Biochemist: This site on an ESAT-6-like protein from Chloroflexota asks a binder to cover greasy helical surfaces while accommodating the charged side chains among them. We have a 76-residue minibinder to work from.

The target is: MADEIRADYDQLEQVASRFANQAQEVQQMLQQVRSSMSRLRNDWIGRGSDAFFDEMEGEVLPATQRLQQALEEASRVTKDIVQIMQQAEEEASSPFRSSST

The starting binder is: MTREEFERQLEKAKAFGRRHFPDVDPEILDEADRQLEQVAEALYRENGDSPDVTLLPFGALLILAHFQLVMRLANQ

Predicted complex (target, then binder):
């Protein structure tokens, strides 16, 4: 029982860490892409570049930034769930919360 | 995501790079395509057992990954 409960919390914390790590990886990719785009914008000659920057800035980057934010929120929600479960367990330990089964 | 949708998004990302980087050495674009295929297959295989890989601006991620590969290969 206690070992299973602790394994559940550890598993949830591992899931939260995975979301946070994925968000960091996406953030790093976005930073690298923006840096490369800034260099291209300064050095790139030609009218084709406007279409590239419009597509990247108007669609591709915003969609990816939404993913980063969703991953961060998933990590935060997962950690909140652990905290709620831990609080409920502490409150139940004094009085019998589940007298049946 | 279906296998068909995965392949469609992968081809869109490769086409995006060829459309916007016509002056990049074709050998570099070919290598970027090859490396993108390897990464995309690995990601799909990890999630592909799920009948519904919901997510994700998967196409946008592939375009960004491809762009990064092209930039790294062109600079090195």
């Amino acid at each position: 029982m206690a070992d299973e409960i602790r394994a559940d919390y550890d598993q949830l914390e591992q899931v939260a860490s995975r979301f946070a790590n994925q968000a960091q990886e996406v953030q790093q990719m976005l930073q690298q892409v923006r840096s490369s785009m800034s260099r291209l914008r300064n050095d790139w000659i030609g009218r084709g570049s406007d279409a590239f920057f419009d597509e990247m800035e108007g669609e591709v980057l915003p969609a990816t930034q939404r993913l980063q934010q969703a991953l961060e929120e998933a990590s935060r929600v997962t950690k909140d769930i652990v905290q709620i479960m831990q609080q409920a367990e502490e409150e139940a330990s004094s009085p019998f919360r589940s007298s049946s089964t | 995501m279906t296998r068909e949708e995965f392949e469609r998004q992968l081809e869109k990302a490769k086409a995006f790079g060829r459309r916007h980087f016509p002056d990049v050495d074709p050998e570099i674009l070919d290598e970027a395509d090859r490396q993108l295929e390897q990464v995309a297959e690995a990601l799909y295989r990890e999630n592909g057992d799920s009948p519904d890989v919901t997510l994700l601006p998967f196409g946008a991620l592939l375009i960004l990954a491809h762009f990064q590969l092209v930039m790294r290969l062109a600079n090195q």

Structural biologist: Every structure and binding effect we discuss is inferred by computation, not observed.

Biochemist: Would P57M+L61M compromise the binder's hold on the target?

Structural biologist: Yes, the predicted hold weakens. Binder Pro57 and Leu61, in helix 3, both rest against target Leu67, and the proline also meets target Ala63. This candidate has no reliable modelled pose, so I can't blame either methionine individually. The start remains the parent sequence, the best so far and the one we build on.

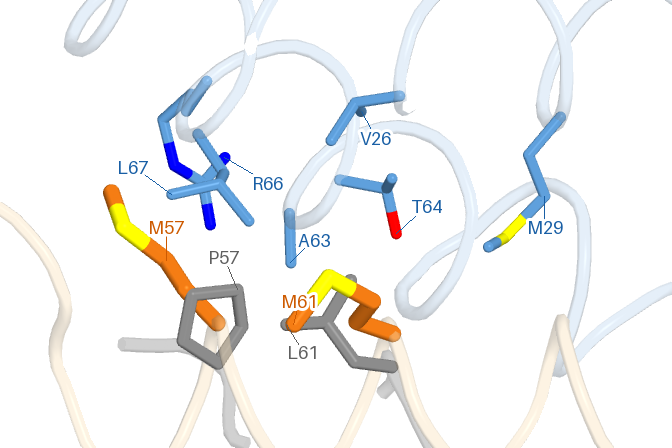
P57M+L61M near target Ala63 and Leu67, with old side chains gray, new ones orange and target residues blue. Here and below, any dashes link polar atoms that lie close in one sampled model; only those that persist from model to model count as bonds in the text.

Biochemist: How does F16K change affinity?

Structural biologist: It is predicted to lower it sharply. Phe16, in binder helix 1, lies against target Phe52, Glu55 and Met56. The lysine variant can't be placed with confidence, but a charge probably substitutes poorly for a ring covering that largely nonpolar patch.

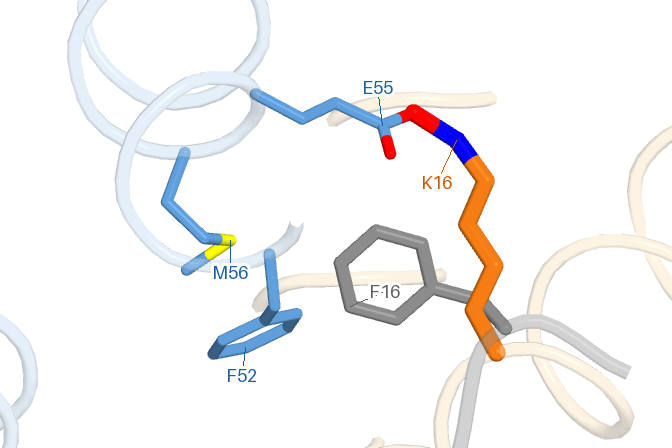
F16K beside target Phe52, Glu55 and Met56.

Biochemist: For binding, is P57G an upgrade or a downgrade?

Structural biologist: A predicted upgrade, and it becomes the parent sequence. Glycine only grazes target Ala63 and Leu67, where proline packs. Binder Leu56 gains contact with target Ala63, although binder Phe67 loses target Met56. Having less bulk here may let helix 3 settle more comfortably.

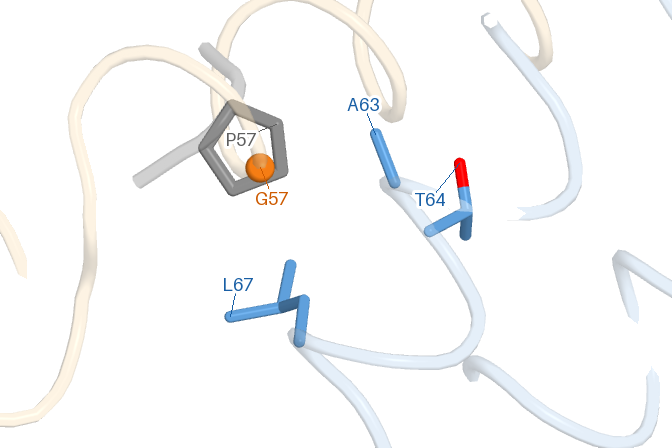
P57G with target Ala63, Thr64 and Leu67.

Biochemist: Is D23I an upgrade over the parent sequence?

Structural biologist: No, it's a computed downgrade. This binder loop position goes from brushing target Gly46 to brushing target Trp44, and binder Gln68 gains a hydrogen bond to target Gln32. Those contacts don't explain the decline.

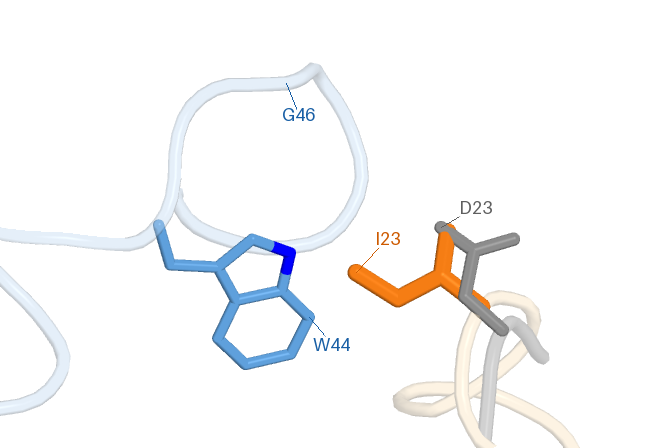
D23I near target Trp44 and Gly46.

Biochemist: Does F16M+V53M+L64R+A65S leave binding unchanged?

Structural biologist: No, predicted binding falls steeply, and no dependable pose emerges. In the parent sequence, Val53 and Ala65 hardly reach the target, but Phe16 covers its patch and Leu64, in helix 3, nestles among target Met29, Val33, Met56, Val60, Leu61 and Thr64. Burying arginine there is plausibly costly, though the mutations aren't separated.

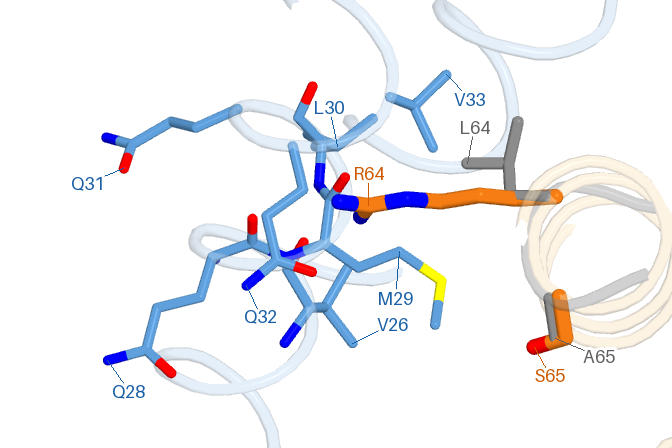
L64R+A65S laid onto the parent sequence's pose, near target Met29, Gln32 and Val33.

Biochemist: Would F21L+S50V+D52L+L64M loosen the hold?

Structural biologist: Yes, severely, according to the prediction. In the binder's loops, Phe21 leans on target Trp44 and Phe52, Ser50 skims target Phe19, and Asp52 meets target Ala74. Losing the ring or reshaping binder Leu64 could spoil the fit, but without a trustworthy pose the cause stays open.

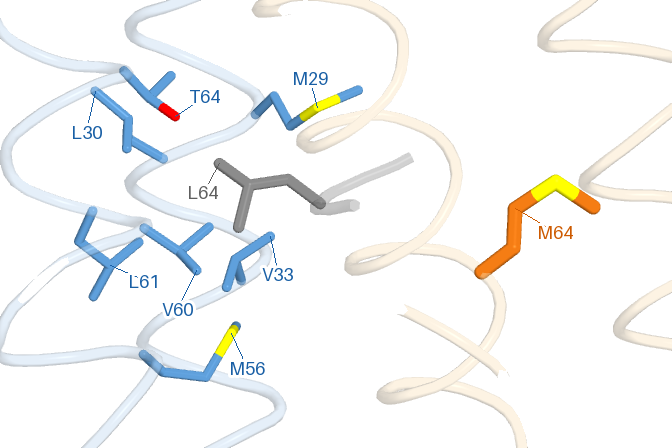
L64M laid onto the parent sequence's pose, among target Met29, Val33, Met56 and Val60.

Biochemist: What does D52A+L56E do to affinity?

Structural biologist: It raises predicted affinity greatly, and both mutations carry forward. Binder residue 52 shifts its packing from target Ala74 to Phe19, and binder Val53 now sits against target Leu67. Binder Glu56 keeps the leucine's contact with target Ala63 and adds a salt bridge to target Arg66. Removing a carboxylate from nonpolar surroundings and placing one near arginine both make sense, but this candidate can't divide the credit.

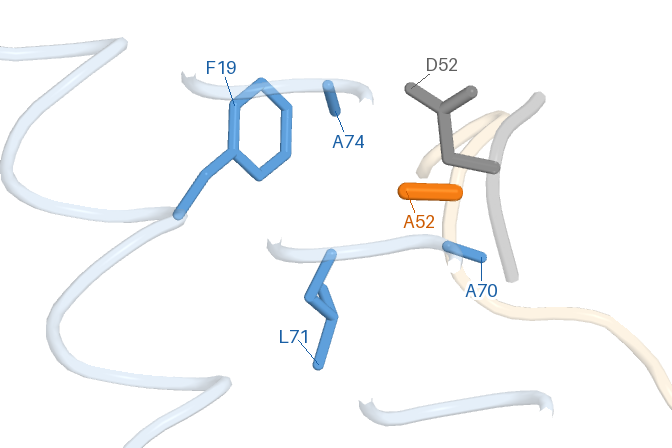
D52A with target Phe19, Ala70, Leu71 and Ala74.

Biochemist: Is the F16K+A65M variant an upgrade or a downgrade?

Structural biologist: A large downgrade in modelled binding. Binder Lys16 forms a salt bridge with target Glu55 but gives up target Phe52 and Met56, while binder Arg19 loses its own bridge to that glutamate. Binder Met65 packs against target Met29, which alanine only grazes. Since F16K also fares badly alone, it is the likelier cause.

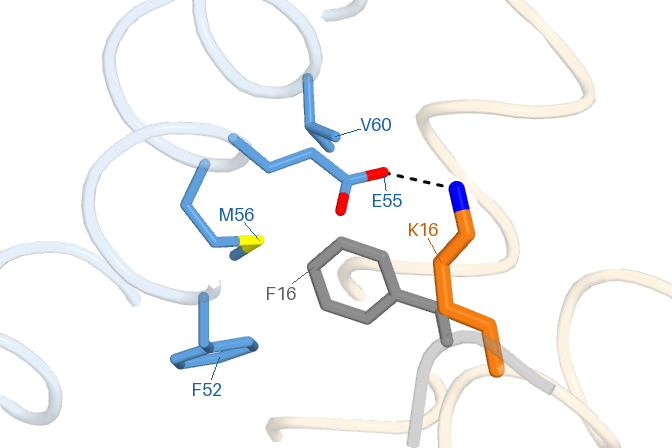
F16K with target Phe52, Glu55, Met56 and Val60.

Biochemist: Does Q38E+L43R+N47M+R72E improve on the parent sequence?

Structural biologist: Yes, it's a predicted upgrade and becomes the new parent sequence. In binder helix 2, Arg43 pairs with target Glu25, where leucine has no steady contact, and Met47 replaces asparagine's hydrogen bond to target Gln22 with packing. Binder Glu46 loses a backbone hydrogen bond to target Arg18 and ends up near target Glu25. Binder positions 38 and 72 make no lasting contact before or after. The new salt bridge may help, but it isn't tested alone.

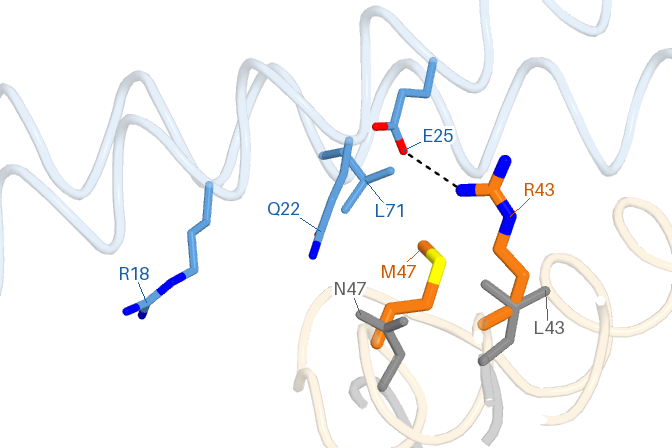
L43R+N47M near target Arg18, Gln22 and Glu25.

Biochemist: Does E46P leave binding unchanged?

Structural biologist: Yes, essentially unchanged in the prediction, so we keep Glu46. Proline removes the like-charge encounter with target Glu25 and makes no steady contact itself. Perhaps that repulsion is mild, or proline's cost to helix 2 offsets the relief.

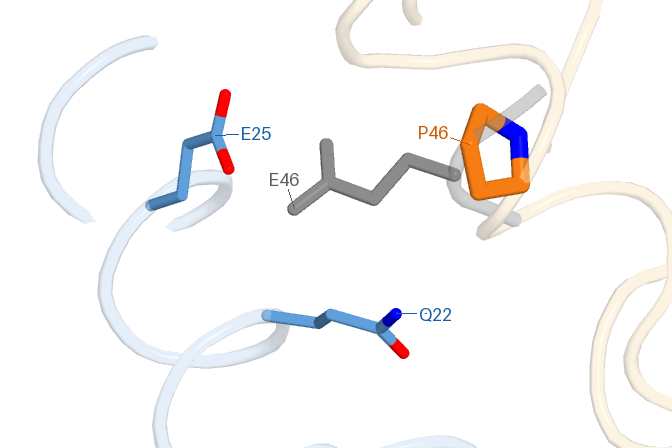
E46P beside target Gln22 and Glu25.

Biochemist: Would Q68T compromise the hold?

Structural biologist: Unlikely; the computed hold stays about the same. Gln68, in binder helix 3, lies against target Gln32 and Val33 and hydrogen-bonds to target Ser36. Threonine scarcely reaches that surface, suggesting those contacts are dispensable, though a new salt bridge from binder Asp23 to target Arg47 may compensate. The parent sequence stands.

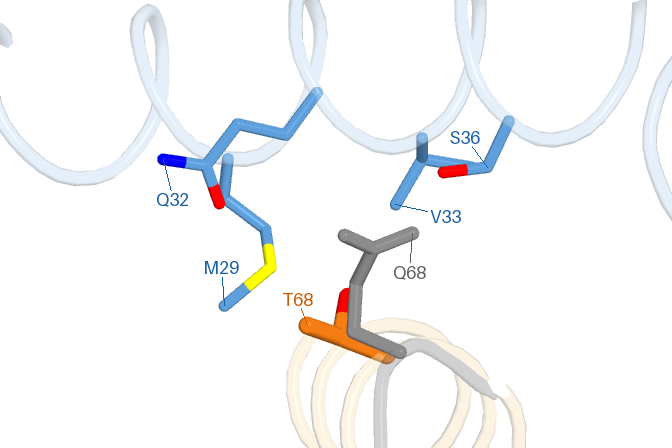
Q68T with target Met29, Gln32, Val33 and Ser36.

Biochemist: How does A52Y change affinity?

Structural biologist: It is expected to leave it much as it is, so alanine stays. Binder Ala52 only skims the surface around target Phe19 and Ala74 in the current parent sequence, whereas tyrosine packs against both. There seems to be room for a ring but little reward for filling it.

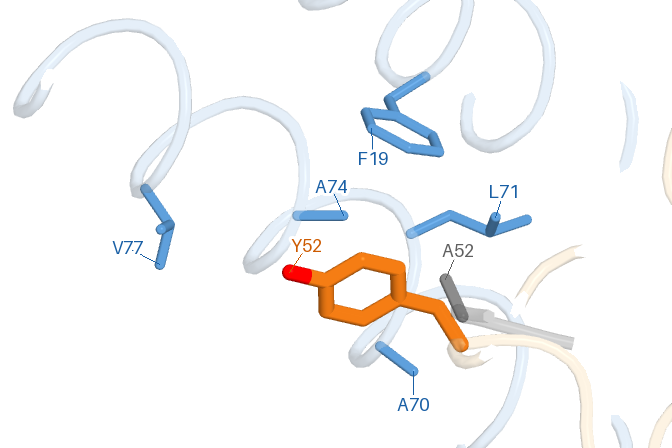
A52Y near target Phe19, Leu71 and Ala74.

Biochemist: Is F21W+S50P+A52L+F67I a step up or down for binding?

Structural biologist: A long step down, as modelled. Phe67, in binder helix 3, spans target Val33, Ser36, Met37, Leu40 and Phe52, while isoleucine reaches just target Phe52 and Met56. Binder residue 21 leaves target Phe52 for Leu40 and Trp44. Binder Pro50 loses a faint touch on target Phe19, which binder Leu52 now covers. I suspect the altered aromatic packing, without singling out one mutation.

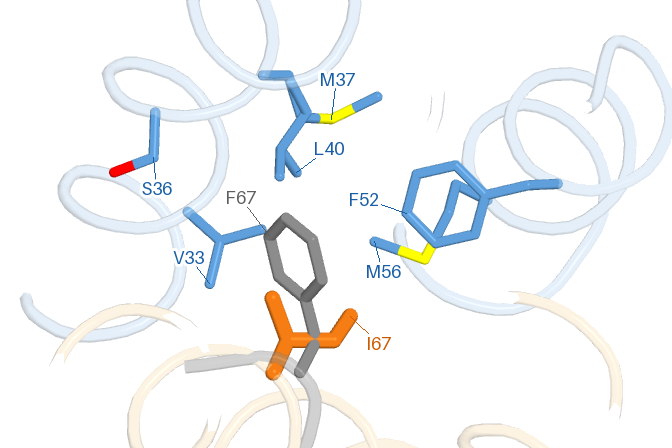
F67I among target Val33, Met37, Leu40, Phe52 and Met56.

Biochemist: Is Q68L an upgrade over the parent sequence?

Structural biologist: No, it's a predicted sideways move and isn't kept. Leucine preserves the packing against target Gln32 and Val33 but can't hydrogen-bond to target Ser36. As with threonine, that bond appears to matter little.

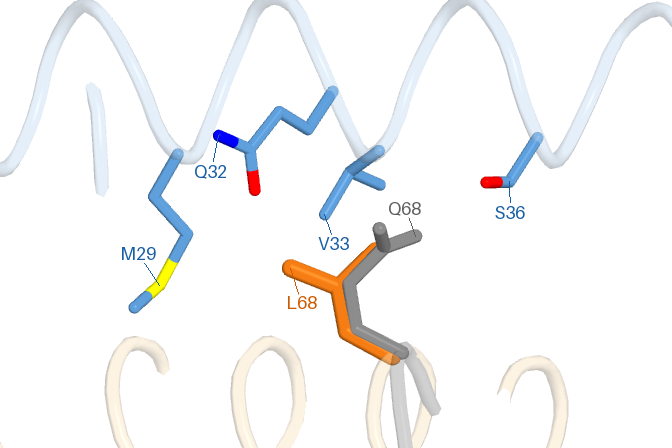
Q68L beside target Gln32, Val33 and Ser36.

Biochemist: Does binding stay the same with A52I+A60Y?

Structural biologist: Yes, computed binding is about level, and the parent sequence stays. Binder Ile52 fits against target Phe19, Ala70, Leu71 and Ala74. Tyr60, in binder helix 3, retains alanine's contacts with target Val60 and Ala63 and adds a hydrogen bond to target Glu59. However, binder Glu56 loses its packing and salt bridge, and binder Ile63 leaves target Val60, so gains and losses may cancel.

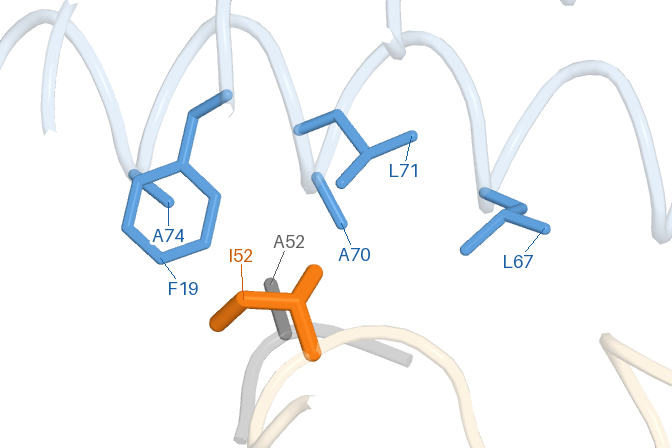
A52I with target Phe19, Ala70, Leu71 and Ala74.

Biochemist: Would E56D weaken the binder's grip?

Structural biologist: Unlikely; the predicted grip is about the same, and glutamate stays. The shorter aspartate only brushes target Ala63 and loses the bridge to target Arg66. That hints that the earlier gain from D52A+L56E owes more to removing binder Asp52, or to a negative charge in this vicinity, than to the bridge itself.

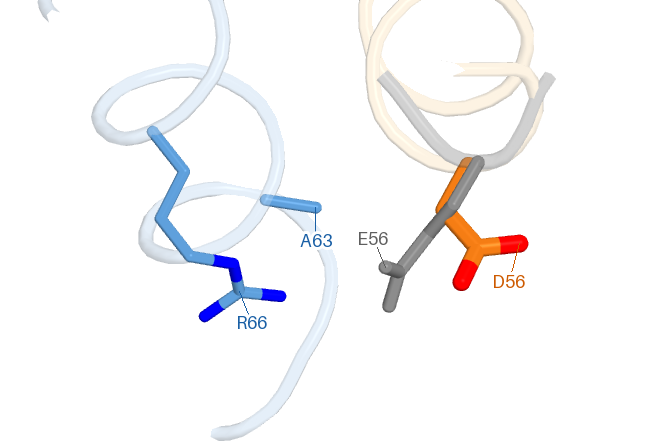
E56D near target Ala63 and Arg66.

Biochemist: How does H20Y+A60S affect affinity?

Structural biologist: Modelled affinity hardly moves, so neither mutation is kept. Tyr20, in binder helix 1, reproduces histidine's packing against target Ala51 and Phe52 and its hydrogen bond to target Glu55. Binder Ser60 meets target Val60 and Ala63 just as alanine does. Both replacements seem to do the same jobs as before.

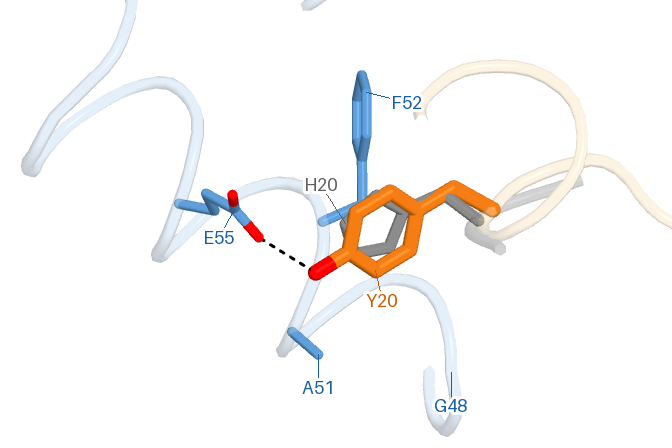
H20Y with target Ala51, Phe52 and Glu55.

Biochemist: Which candidate is best overall?

Structural biologist: The one carrying Q38E+L43R+N47M+D52A+L56E+P57G+R72E. It is predicted to bind far better than the start, with a confidently modelled interface.

Its sequence is: MTREEFERQLEKAKAFGRRHFPDVDPEILDEADRQLEEVAEARYREMGDSPAVTLEGFGALLILAHFQLVMELANQ

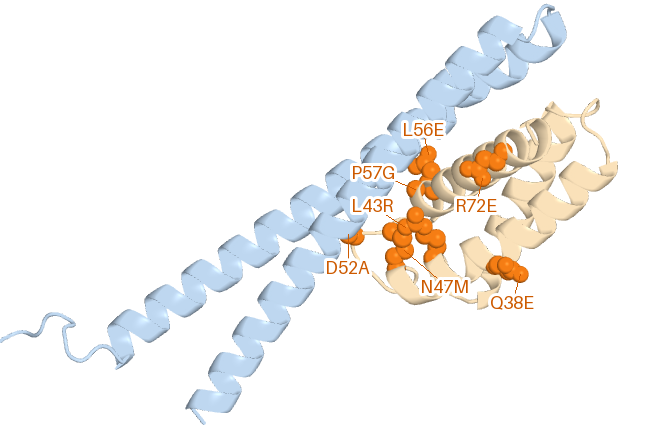
The whole final complex, with the target pale blue, the binder pale orange and side chains that differ from the start as orange spheres.

Biochemist: So what does this target want from a binder?

Structural biologist: The predictions favor a nonpolar core, with binder Phe16, Phe21 and Phe67 gathered around target Phe52, and binder Leu61 and Leu64 against the target's greasy helices. The evidence is cleanest for Phe16, since the others change only in combination. They also favor glycine at binder position 57 and an uncharged residue at 52, where alanine is enough.

Around that core, the favored design has complementary charges: binder Arg19 near target Glu55, binder Arg43 near target Glu25, and an acid at binder position 56, whose bridge to target Arg66 looks optional. Binder positions 20, 60 and 68 tolerate some variety. The predictions argue against putting charge into the core, even when it earns a salt bridge, and against reshaping several core side chains at once.